# Minibinder variants against a tRNA methyltransferase domain protein

The target is the tRNA (guanine-N(1)-)-methyltransferase C-terminal domain-containing protein from Pseudobdellovibrionaceae.

Target sequence: MAAVPRLALGLVHFPILDREKKVVATNITNFDIHDIARAATVYGVERYYLIHPMKEQLMFVDRILDHWRTGQGSKFNPFRRTALKDVFTATSLDEAKKDWGADCFTVATHARPVPGTTFYSCSELKSEIRKPTAKPCFLLFGTGFGMTEEYMQGCDGVLESIRGAPPNDYRHLSVRSAVSIYLDRIMGPW

Starting binder: MSEEDEEYLLRTQDEFHRKVRKVLEGKKNESPEAVEKKIDKLFDELFKILDKVMKKNDDDDEQ

The predicted pose of the binder on its target:
């Protein structure tokens, strides 16, 4: 019997580059909570972590989750409640890994190649997470203009960038779109 | 969701985060209960806006 791949997502809000390449923490947005949680549910992602070092940002997430899980919002759309059941918060990747309780390997995503990292194509990662000896995979996405190079170099690997339709080389997808594309490529039935 | 609604929600959320930070920066001058009440009020205001916009877009998506 084939094992179901174990995958978690992390949306990283620090350390992130802004437009001017300064290291910043980005704000968590309601869109990223709902849209990514919905995509994660569609593809059987085990856990979706919103990762932010500031407690008031995580309080924002907790209150949004409470509102839609049991509060007034759950009366409007029960599908949103279902999609949010596996959304979690953490102050760091290390905290998220401990909370998940999985001896996992970490894979970052980025629009361009990252020097000094182990590279995975989508097909390679798809195969890797389905091996009988596979570790659970923790897939990381950056907000803003992306995670810093040093942060991604600390991961176990980096996943190939999304290539559109050549000759186009526009790579500035919203993170919500990037998540959906990657999940389809690695968790989908193709 | 329209681009205008999305921009409105982003501005609203940024303003919300700014207001929360301001309340928390002043918390040592107030009781914990007073701080929590201010935070709860900010969330009440935020949820009124989010519910209205999100419900509108849920209805549109079902068409």
């Amino acid at each position: 019997m084939a094992a179901v791949p174990r995958l978690a997502l992390g949306l990283v809000h620090f350390p992130i580059l802004d437009r001017e390449k300064k290291v910043v923490a980005t704000n968590i947005t309601n869109f990223d909570i709902h849209d990514i949680a919905r995509a994660a549910t569609v593809y059987g992602v085990e856990r979706y972590y919103l990762i932010h070092p500031m407690k008031e940002q995580l309080m924002f997430v907790d209150r949004i989750l409470d509102h839609w899980r049991t509060g007034q919002g759950s009366k409007f759309n029960p599908f949103r409640r279902t999609a949010l059941k596996d959304v979690f918060t953490a102050t760091s990747l290390d905290e998220a890994k401990k909370d998940w309780g999985a001896d996992c390997f970490t894979v970052a995503t980025h629009a361009r190649p990252v020097p000094g990292t182990t590279f995975y194509s989508c097909s390679e990662l798809k195969s890797e997470i389905r091996k009988p000896t596979a570790k659970p995979c923790f897939l990381l996405f950056g907000t803003g203009f992306g995670m810093t190079e040093e942060y991604m170099q600390g991961c176990d690997g980096v996943l190939e960038s999304i290539r559109g339709a050549p000759p186009n080389d526009y790579r500035h997808l919203s993170v919500r779109s990037a998540v959906s594309i990657y999940l389809d490529r690695i968790m989908g039935p193709w | 969701m329209s681009e205008e609604d999305e921009e409105y929600l982003l501005r609203t959320q940024d303003e919300f985060h700014r207001k929360v930070r301001k309340v928390l920066e002043g918390k040592k001058n107030e009781s914990p209960e007073a701080v929590e009440k201010k935070i709860d009020k900010l969330f009440d205001e935020l949820f009124k806006i989010l519910d209205k916009v999100m419900k509108k877009n849920d209805d549109d998506d079902e068409q």

All structures, and all judgments of whether a mutation strengthened, weakened or maintained binding, were computed rather than measured.

## Both binder helices and the target's Phe31, Phe60 and Arg80

Phe47→Met and Asp58→Phe, in binder helix 2, together reduced predicted binding. Met47 kept contact with target Ile64 and His67 but not Arg63. Phe58 lay against target Phe76 and Asn77, giving up the aspartate's hydrogen bond to Asn77 and salt bridge to Arg80. Either mutation could have been responsible.

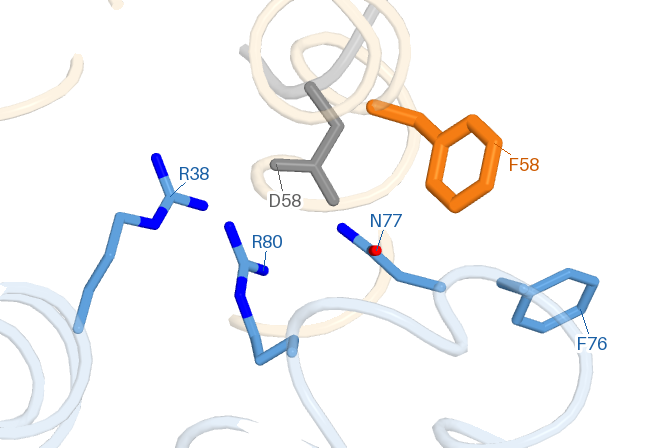
Asp58→Phe near target Phe76, Asn77 and Arg80, with the old side chain gray, the new one orange and target residues blue. Throughout, dashed lines are the polar contacts of just the one model drawn; the text counts only contacts that most of the models share.

His17→Phe and Glu25→Ala, in helix 1, outperformed the starting design in silico and became the running best. Phe17 packed against target Asn27, Gln57 and Phe60, forgoing the histidine's hydrogen bonds to Gln57 and the Ile28 backbone. Position 25 had no lasting target contact in either form. A nonpolar ring may suit the surface beside Phe60, although the mutations were not separated.

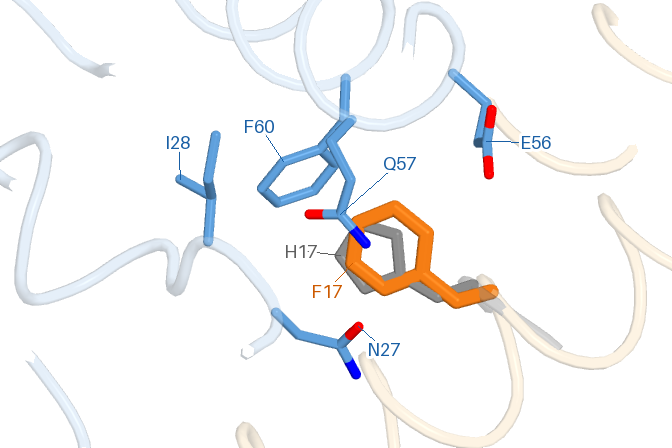
His17→Phe with target Asn27, Ile28, Gln57 and Phe60.

Glu6→Leu in helix 1 with Met54→Ser in helix 2 was predicted to be damaging. Leu6 still touched target Phe31 but could not form the salt bridge to Arg176. The small Ser54 kept target Trp68 and hydrogen-bonded to Arg80, but no longer reached His34. Lost charge pairing or lost packing could explain the decline.

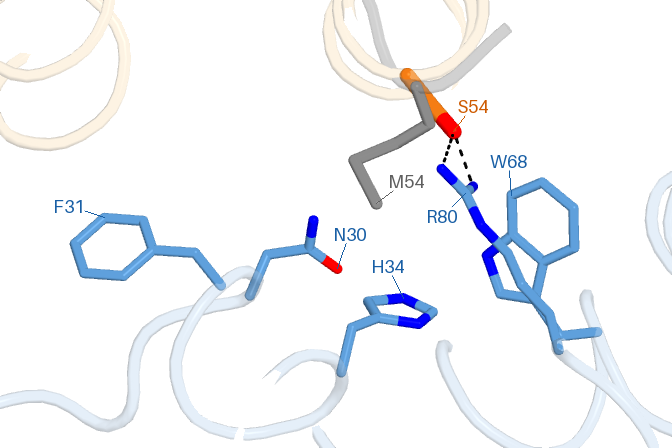
Met54→Ser with target His34, Trp68 and Arg80.

Leu9→Lys in helix 1 with Phe47→Tyr left predicted binding essentially unchanged, and neither was kept. Lys9 touched target Phe31 as leucine had. Tyr47 stayed against target His67 and exchanged packing on Arg63 and Ile64 for a hydrogen bond to the Arg63 backbone, perhaps an even trade.

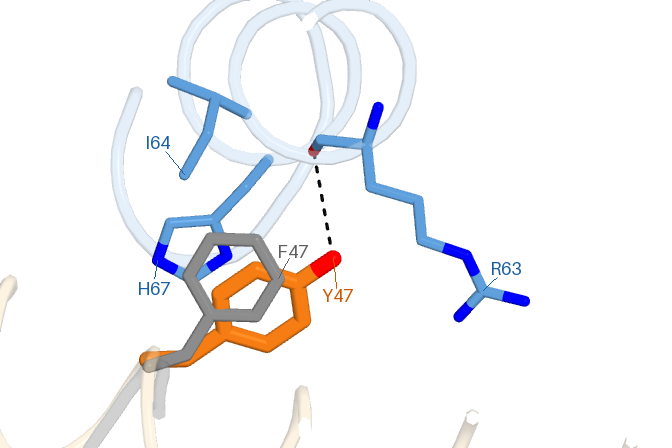
Phe47→Tyr with target Arg63, Ile64 and His67.

Asp51→Thr, in helix 2, lowered predicted affinity. Threonine preserved the hydrogen bond to target His67 but lost the packing against His67 and Phe76. The aspartate's shape or charge therefore seemed to matter beyond that bond.

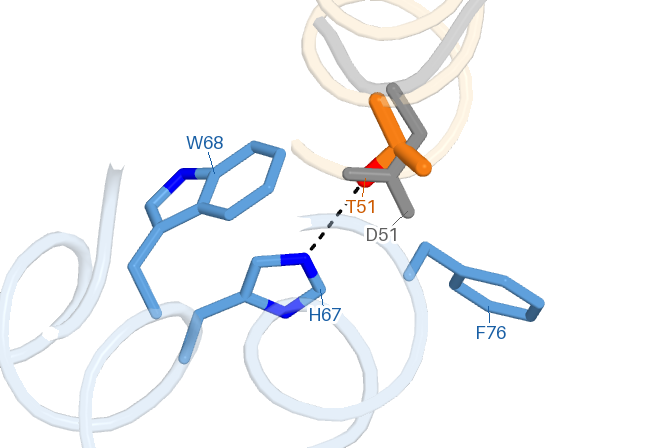
Asp51→Thr with target His67 and Phe76.

Met1→Tyr, in the N-terminal loop, with Met54→Asp underperformed in silico. Either side chain at position 1 rested on target Phe31. Asp54 kept target Trp68 and gained a hydrogen bond to Asn30 and a salt bridge to Arg80, yet lost His34. As with serine, polar bonds may have been a poor substitute for methionine's flexible, nonpolar bulk, though both variants carried a second mutation.

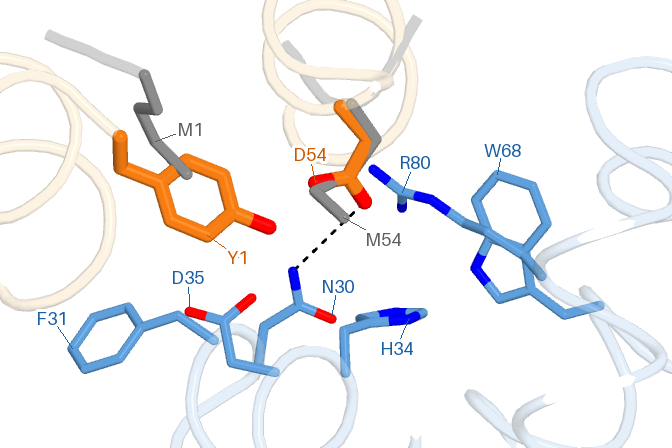
Met54→Asp, from the variant also carrying Met1→Tyr, with target Asn30, His34, Trp68 and Arg80.

Phe43→Tyr and Asp61→Glu, in helix 2, were predicted to boost binding and were carried forward. Tyr43 retained the ring's packing against target Met59, Phe60 and Arg63 and added a hydrogen bond to the Phe60 backbone. The longer Glu61 maintained the salt bridge to target Arg38. Either could have supplied the gain.

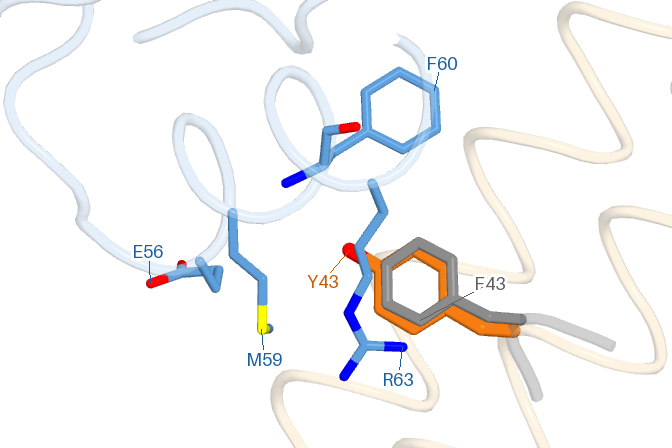
Phe43→Tyr with target Met59, Phe60 and Arg63.

Gln13→Glu, in helix 1, improved predicted binding and joined the running best. Glu13 still touched target Asn30 and Phe60 and hydrogen-bonded to the Asn30 backbone, where a carboxylate can be a strong acceptor. However, it lost contact with Thr29 and the Ile28 backbone, so the contacts alone did not explain the improvement.

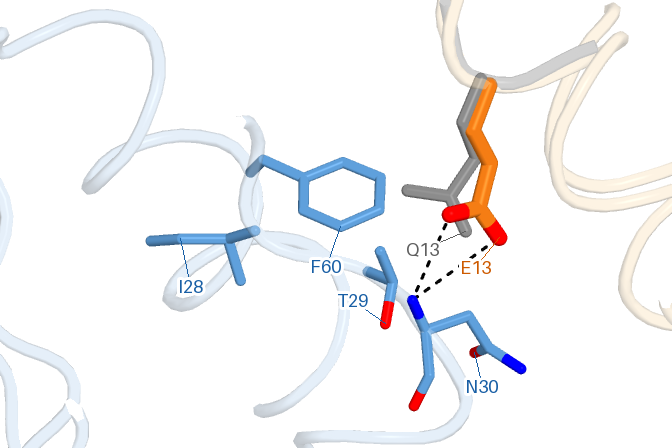
Gln13→Glu with target Ile28, Thr29, Asn30 and Phe60.

Asp58→Phe, this time alone, was predicted to diminish binding. The ring again settled against target Phe76 and Asn77 at the expense of the Asn77 hydrogen bond and Arg80 salt bridge. Binder Met54 also lost target Phe31 and His34. Aromatic packing apparently could not replace an acid at this polar site.

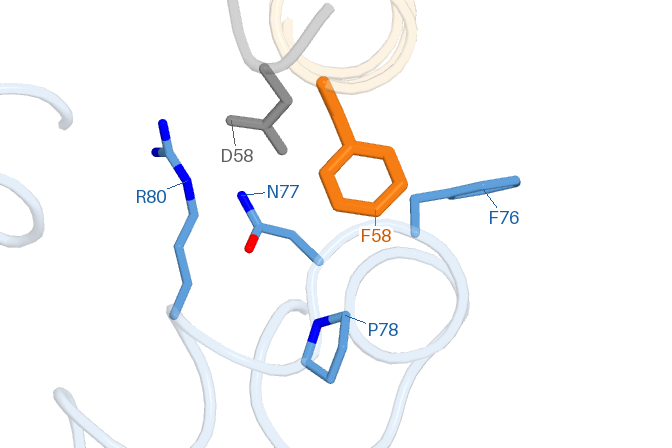
Asp58→Phe with target Phe76, Asn77 and Arg80.

## The target's Glu56–Arg63 stretch and Asn30–Phe31

Val20→Ile in helix 1 with Tyr43→Phe was predicted to be tolerated but was not adopted. Ile20 touched target Glu56, as valine had, and binder Phe17 and Arg21 now did too. Phe43 kept the ring's packing without the hydrogen bond to the target Phe60 backbone. The hydroxyl thus seemed dispensable, unless Ile20 compensated for it.

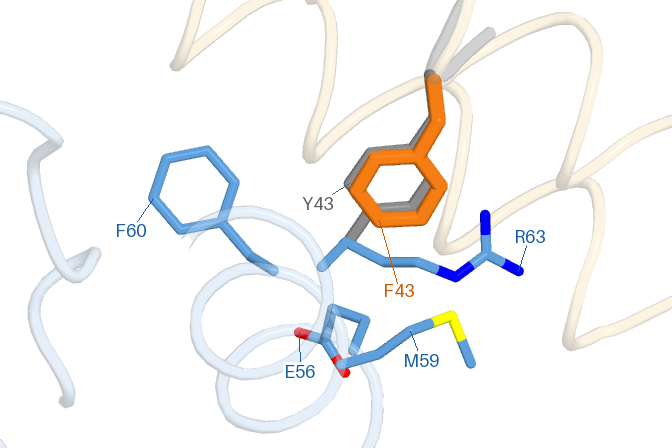
Tyr43→Phe with target Met59, Phe60 and Arg63.

Leu9→Val made no appreciable difference to predicted affinity, and leucine stayed. The shorter side chain still reached target Phe31, suggesting a contact with loose requirements for size.

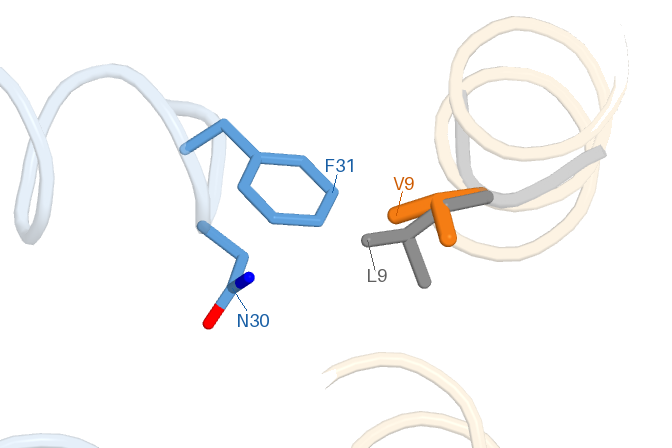
Leu9→Val with target Asn30 and Phe31.

Tyr43→Asp sharply reduced predicted binding. Aspartate formed a salt bridge with target Arg63 but lost Met59 and Phe60, including the backbone hydrogen bond. Since phenylalanine had been accommodated here, the likely cause was replacing a ring with a small, charged group on a largely hydrophobic patch.

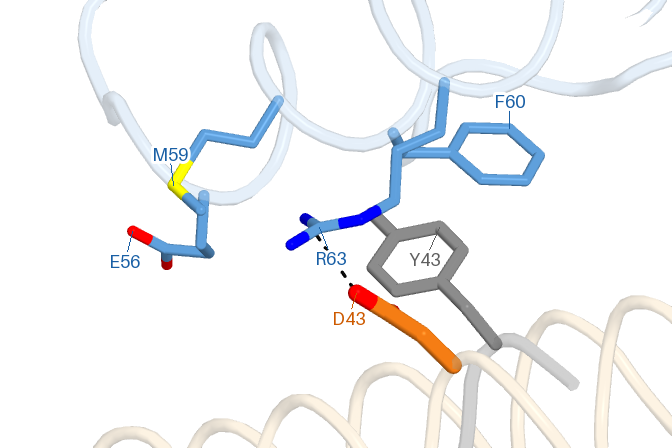
Tyr43→Asp with target Met59, Phe60 and Arg63.

Phe16→Leu, in helix 1, performed about as well as the running best in silico and was not retained. Leucine still packed against target Phe60, so a sizeable aliphatic side chain appeared able to stand in for the ring.

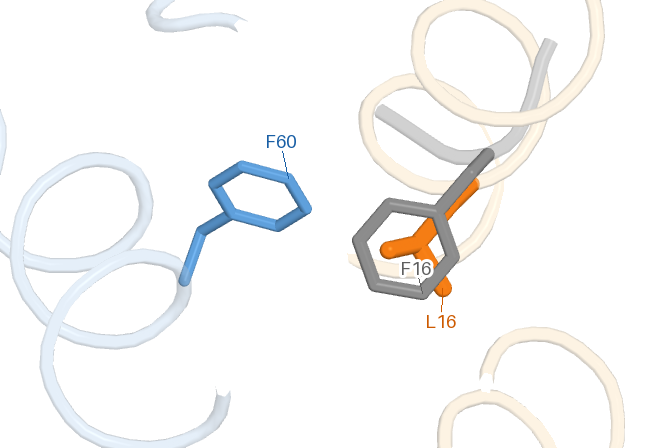
Phe16→Leu with target Phe60.

Leu50→Met, in helix 2, was predicted to be neutral, leaving the running best in place. Methionine, similarly nonpolar, kept the contact with target Asn30 and extended to His67 without evident benefit.

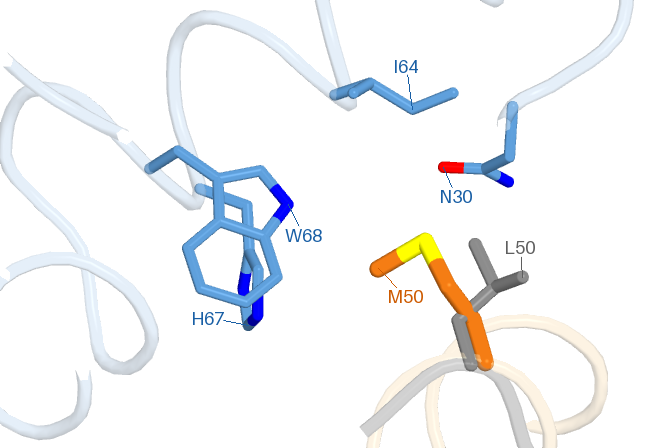
Leu50→Met with target Asn30 and His67.

With Leu50→Asn and Asp58→Ile, predicted affinity was lower. Neither new residue held a persistent target contact, so position 50 lost Asn30 and position 58 lost Asn77 and Arg80. Binder Met54, between them, also lost target Phe31, His34 and Arg80. The result was consistent with a preference for an acid at 58, although Asn50 may have contributed.

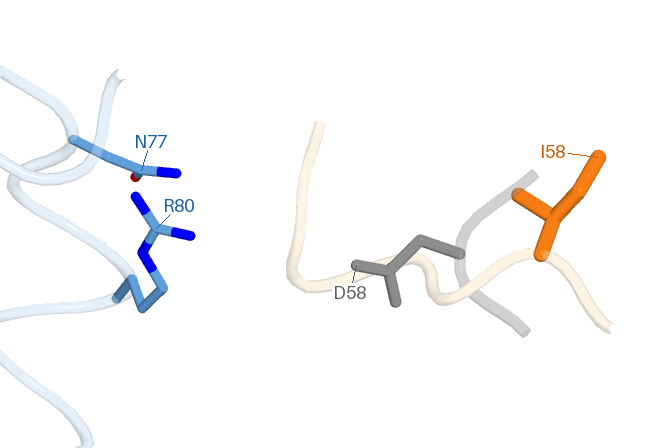
Asp58→Ile with target Asn77 and Arg80.

## Binder helix 1 beside target Asn27, Gln57 and Phe60

Leu9→Met with Phe17→Leu preserved predicted binding, and neither was carried forward. Met9 no longer contacted target Phe31 consistently, suggesting that position 9 contributed little. Leu17 lost target Gln57 but still packed against Asn27 and Phe60, which may have been enough.

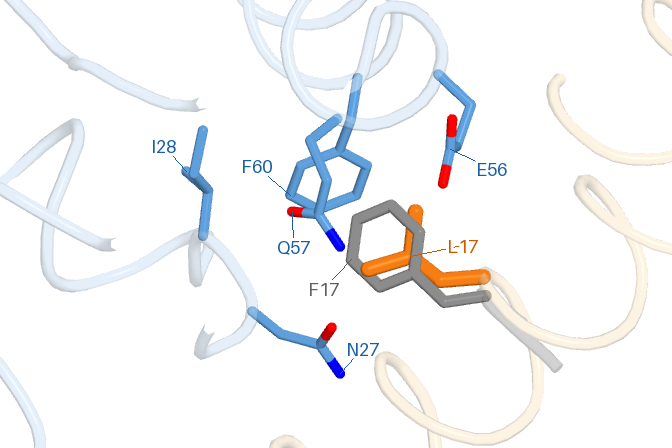
Phe17→Leu with target Asn27, Gln57 and Phe60.

Phe17→Gln was predicted to be damaging. Glutamine touched target Asn27 and hydrogen-bonded to Gln57 but left Phe60, as did binder Glu13's packing and that of Leu46. Together with the histidine and leucine results, this suggested that nonpolar cover for Phe60 mattered more than hydrogen bonding at position 17.

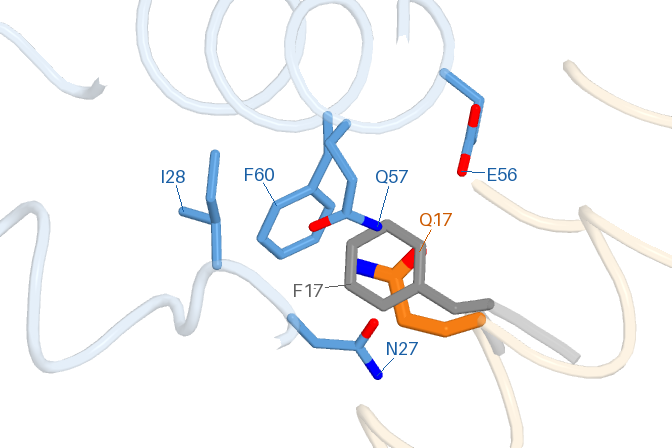
Phe17→Gln with target Asn27, Gln57 and Phe60.

Phe16→Val with Arg21→Tyr, both in helix 1, underperformed by a wide margin in silico. Unlike phenylalanine or leucine, Val16 fell short of target Phe60, and binder Tyr43 lost its hydrogen bond to that residue's backbone. Arg21 had only grazed the target, whereas Tyr21 packed against target Met54 and Glu56 and hydrogen-bonded to Gln57. Lost packing at Phe60 was a plausible cause, but the bulky tyrosine could also have disturbed the fit.

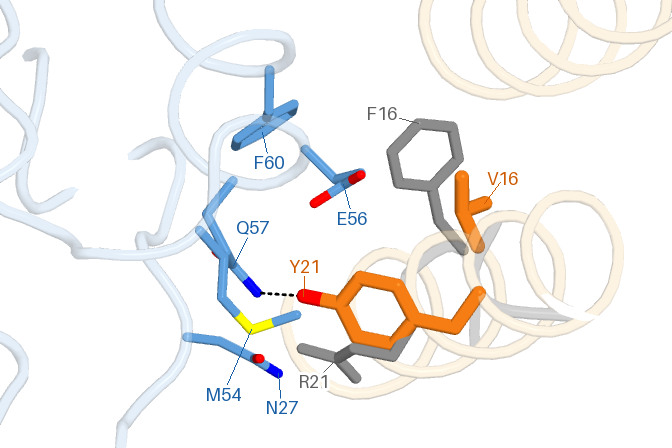
Arg21→Tyr, from the variant also carrying Phe16→Val, with target Met54, Glu56, Gln57 and Phe60.

## The overall best design and the target's preferences

The best design carried Gln13→Glu, His17→Phe, Glu25→Ala, Phe43→Tyr and Asp61→Glu. Its predicted binding was far better than that of the starting design, and its interface was modelled with confidence.

Final binder: MSEEDEEYLLRTEDEFFRKVRKVLAGKKNESPEAVEKKIDKLYDELFKILDKVMKKNDDDEEQ

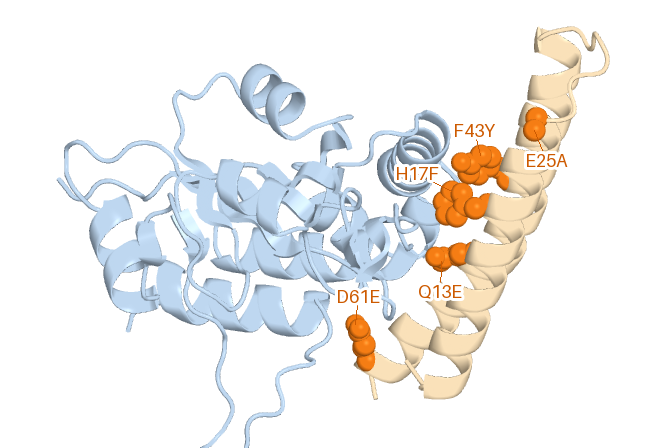
The final complex, with the target pale blue, the binder pale orange and side chains that differ from the start shown as orange spheres.

The predictions favor a hydrophobic cluster around target Phe60, formed by binder positions 16, 17, 43 and 46. Phenylalanine or leucine suits 16 and 17, and an aromatic ring suits 43. Further along helix 2, they favor a ring at 47 against target His67, leucine or methionine at 50, and probably methionine at 54 against target His34 and Trp68. Position 9 is permissive.

Around this core, the predictions favor binder acids: Glu13 at the target's Asn30 backbone, Asp51 at His67, and Asp58 at Asn77 and Arg80. Binder Glu6, Asp40 and Glu61 pair with target Arg176, Arg63 and Arg38, respectively, though their individual value was not established.

The changes to avoid are aspartate at 43, glutamine at 17, threonine at 51 and a hydrophobic residue at 58. On the weaker evidence of paired mutations, so are valine at 16 and small polar residues at 50 or 54. In these models, a new hydrogen bond or salt bridge generally did not make up for lost hydrophobic packing.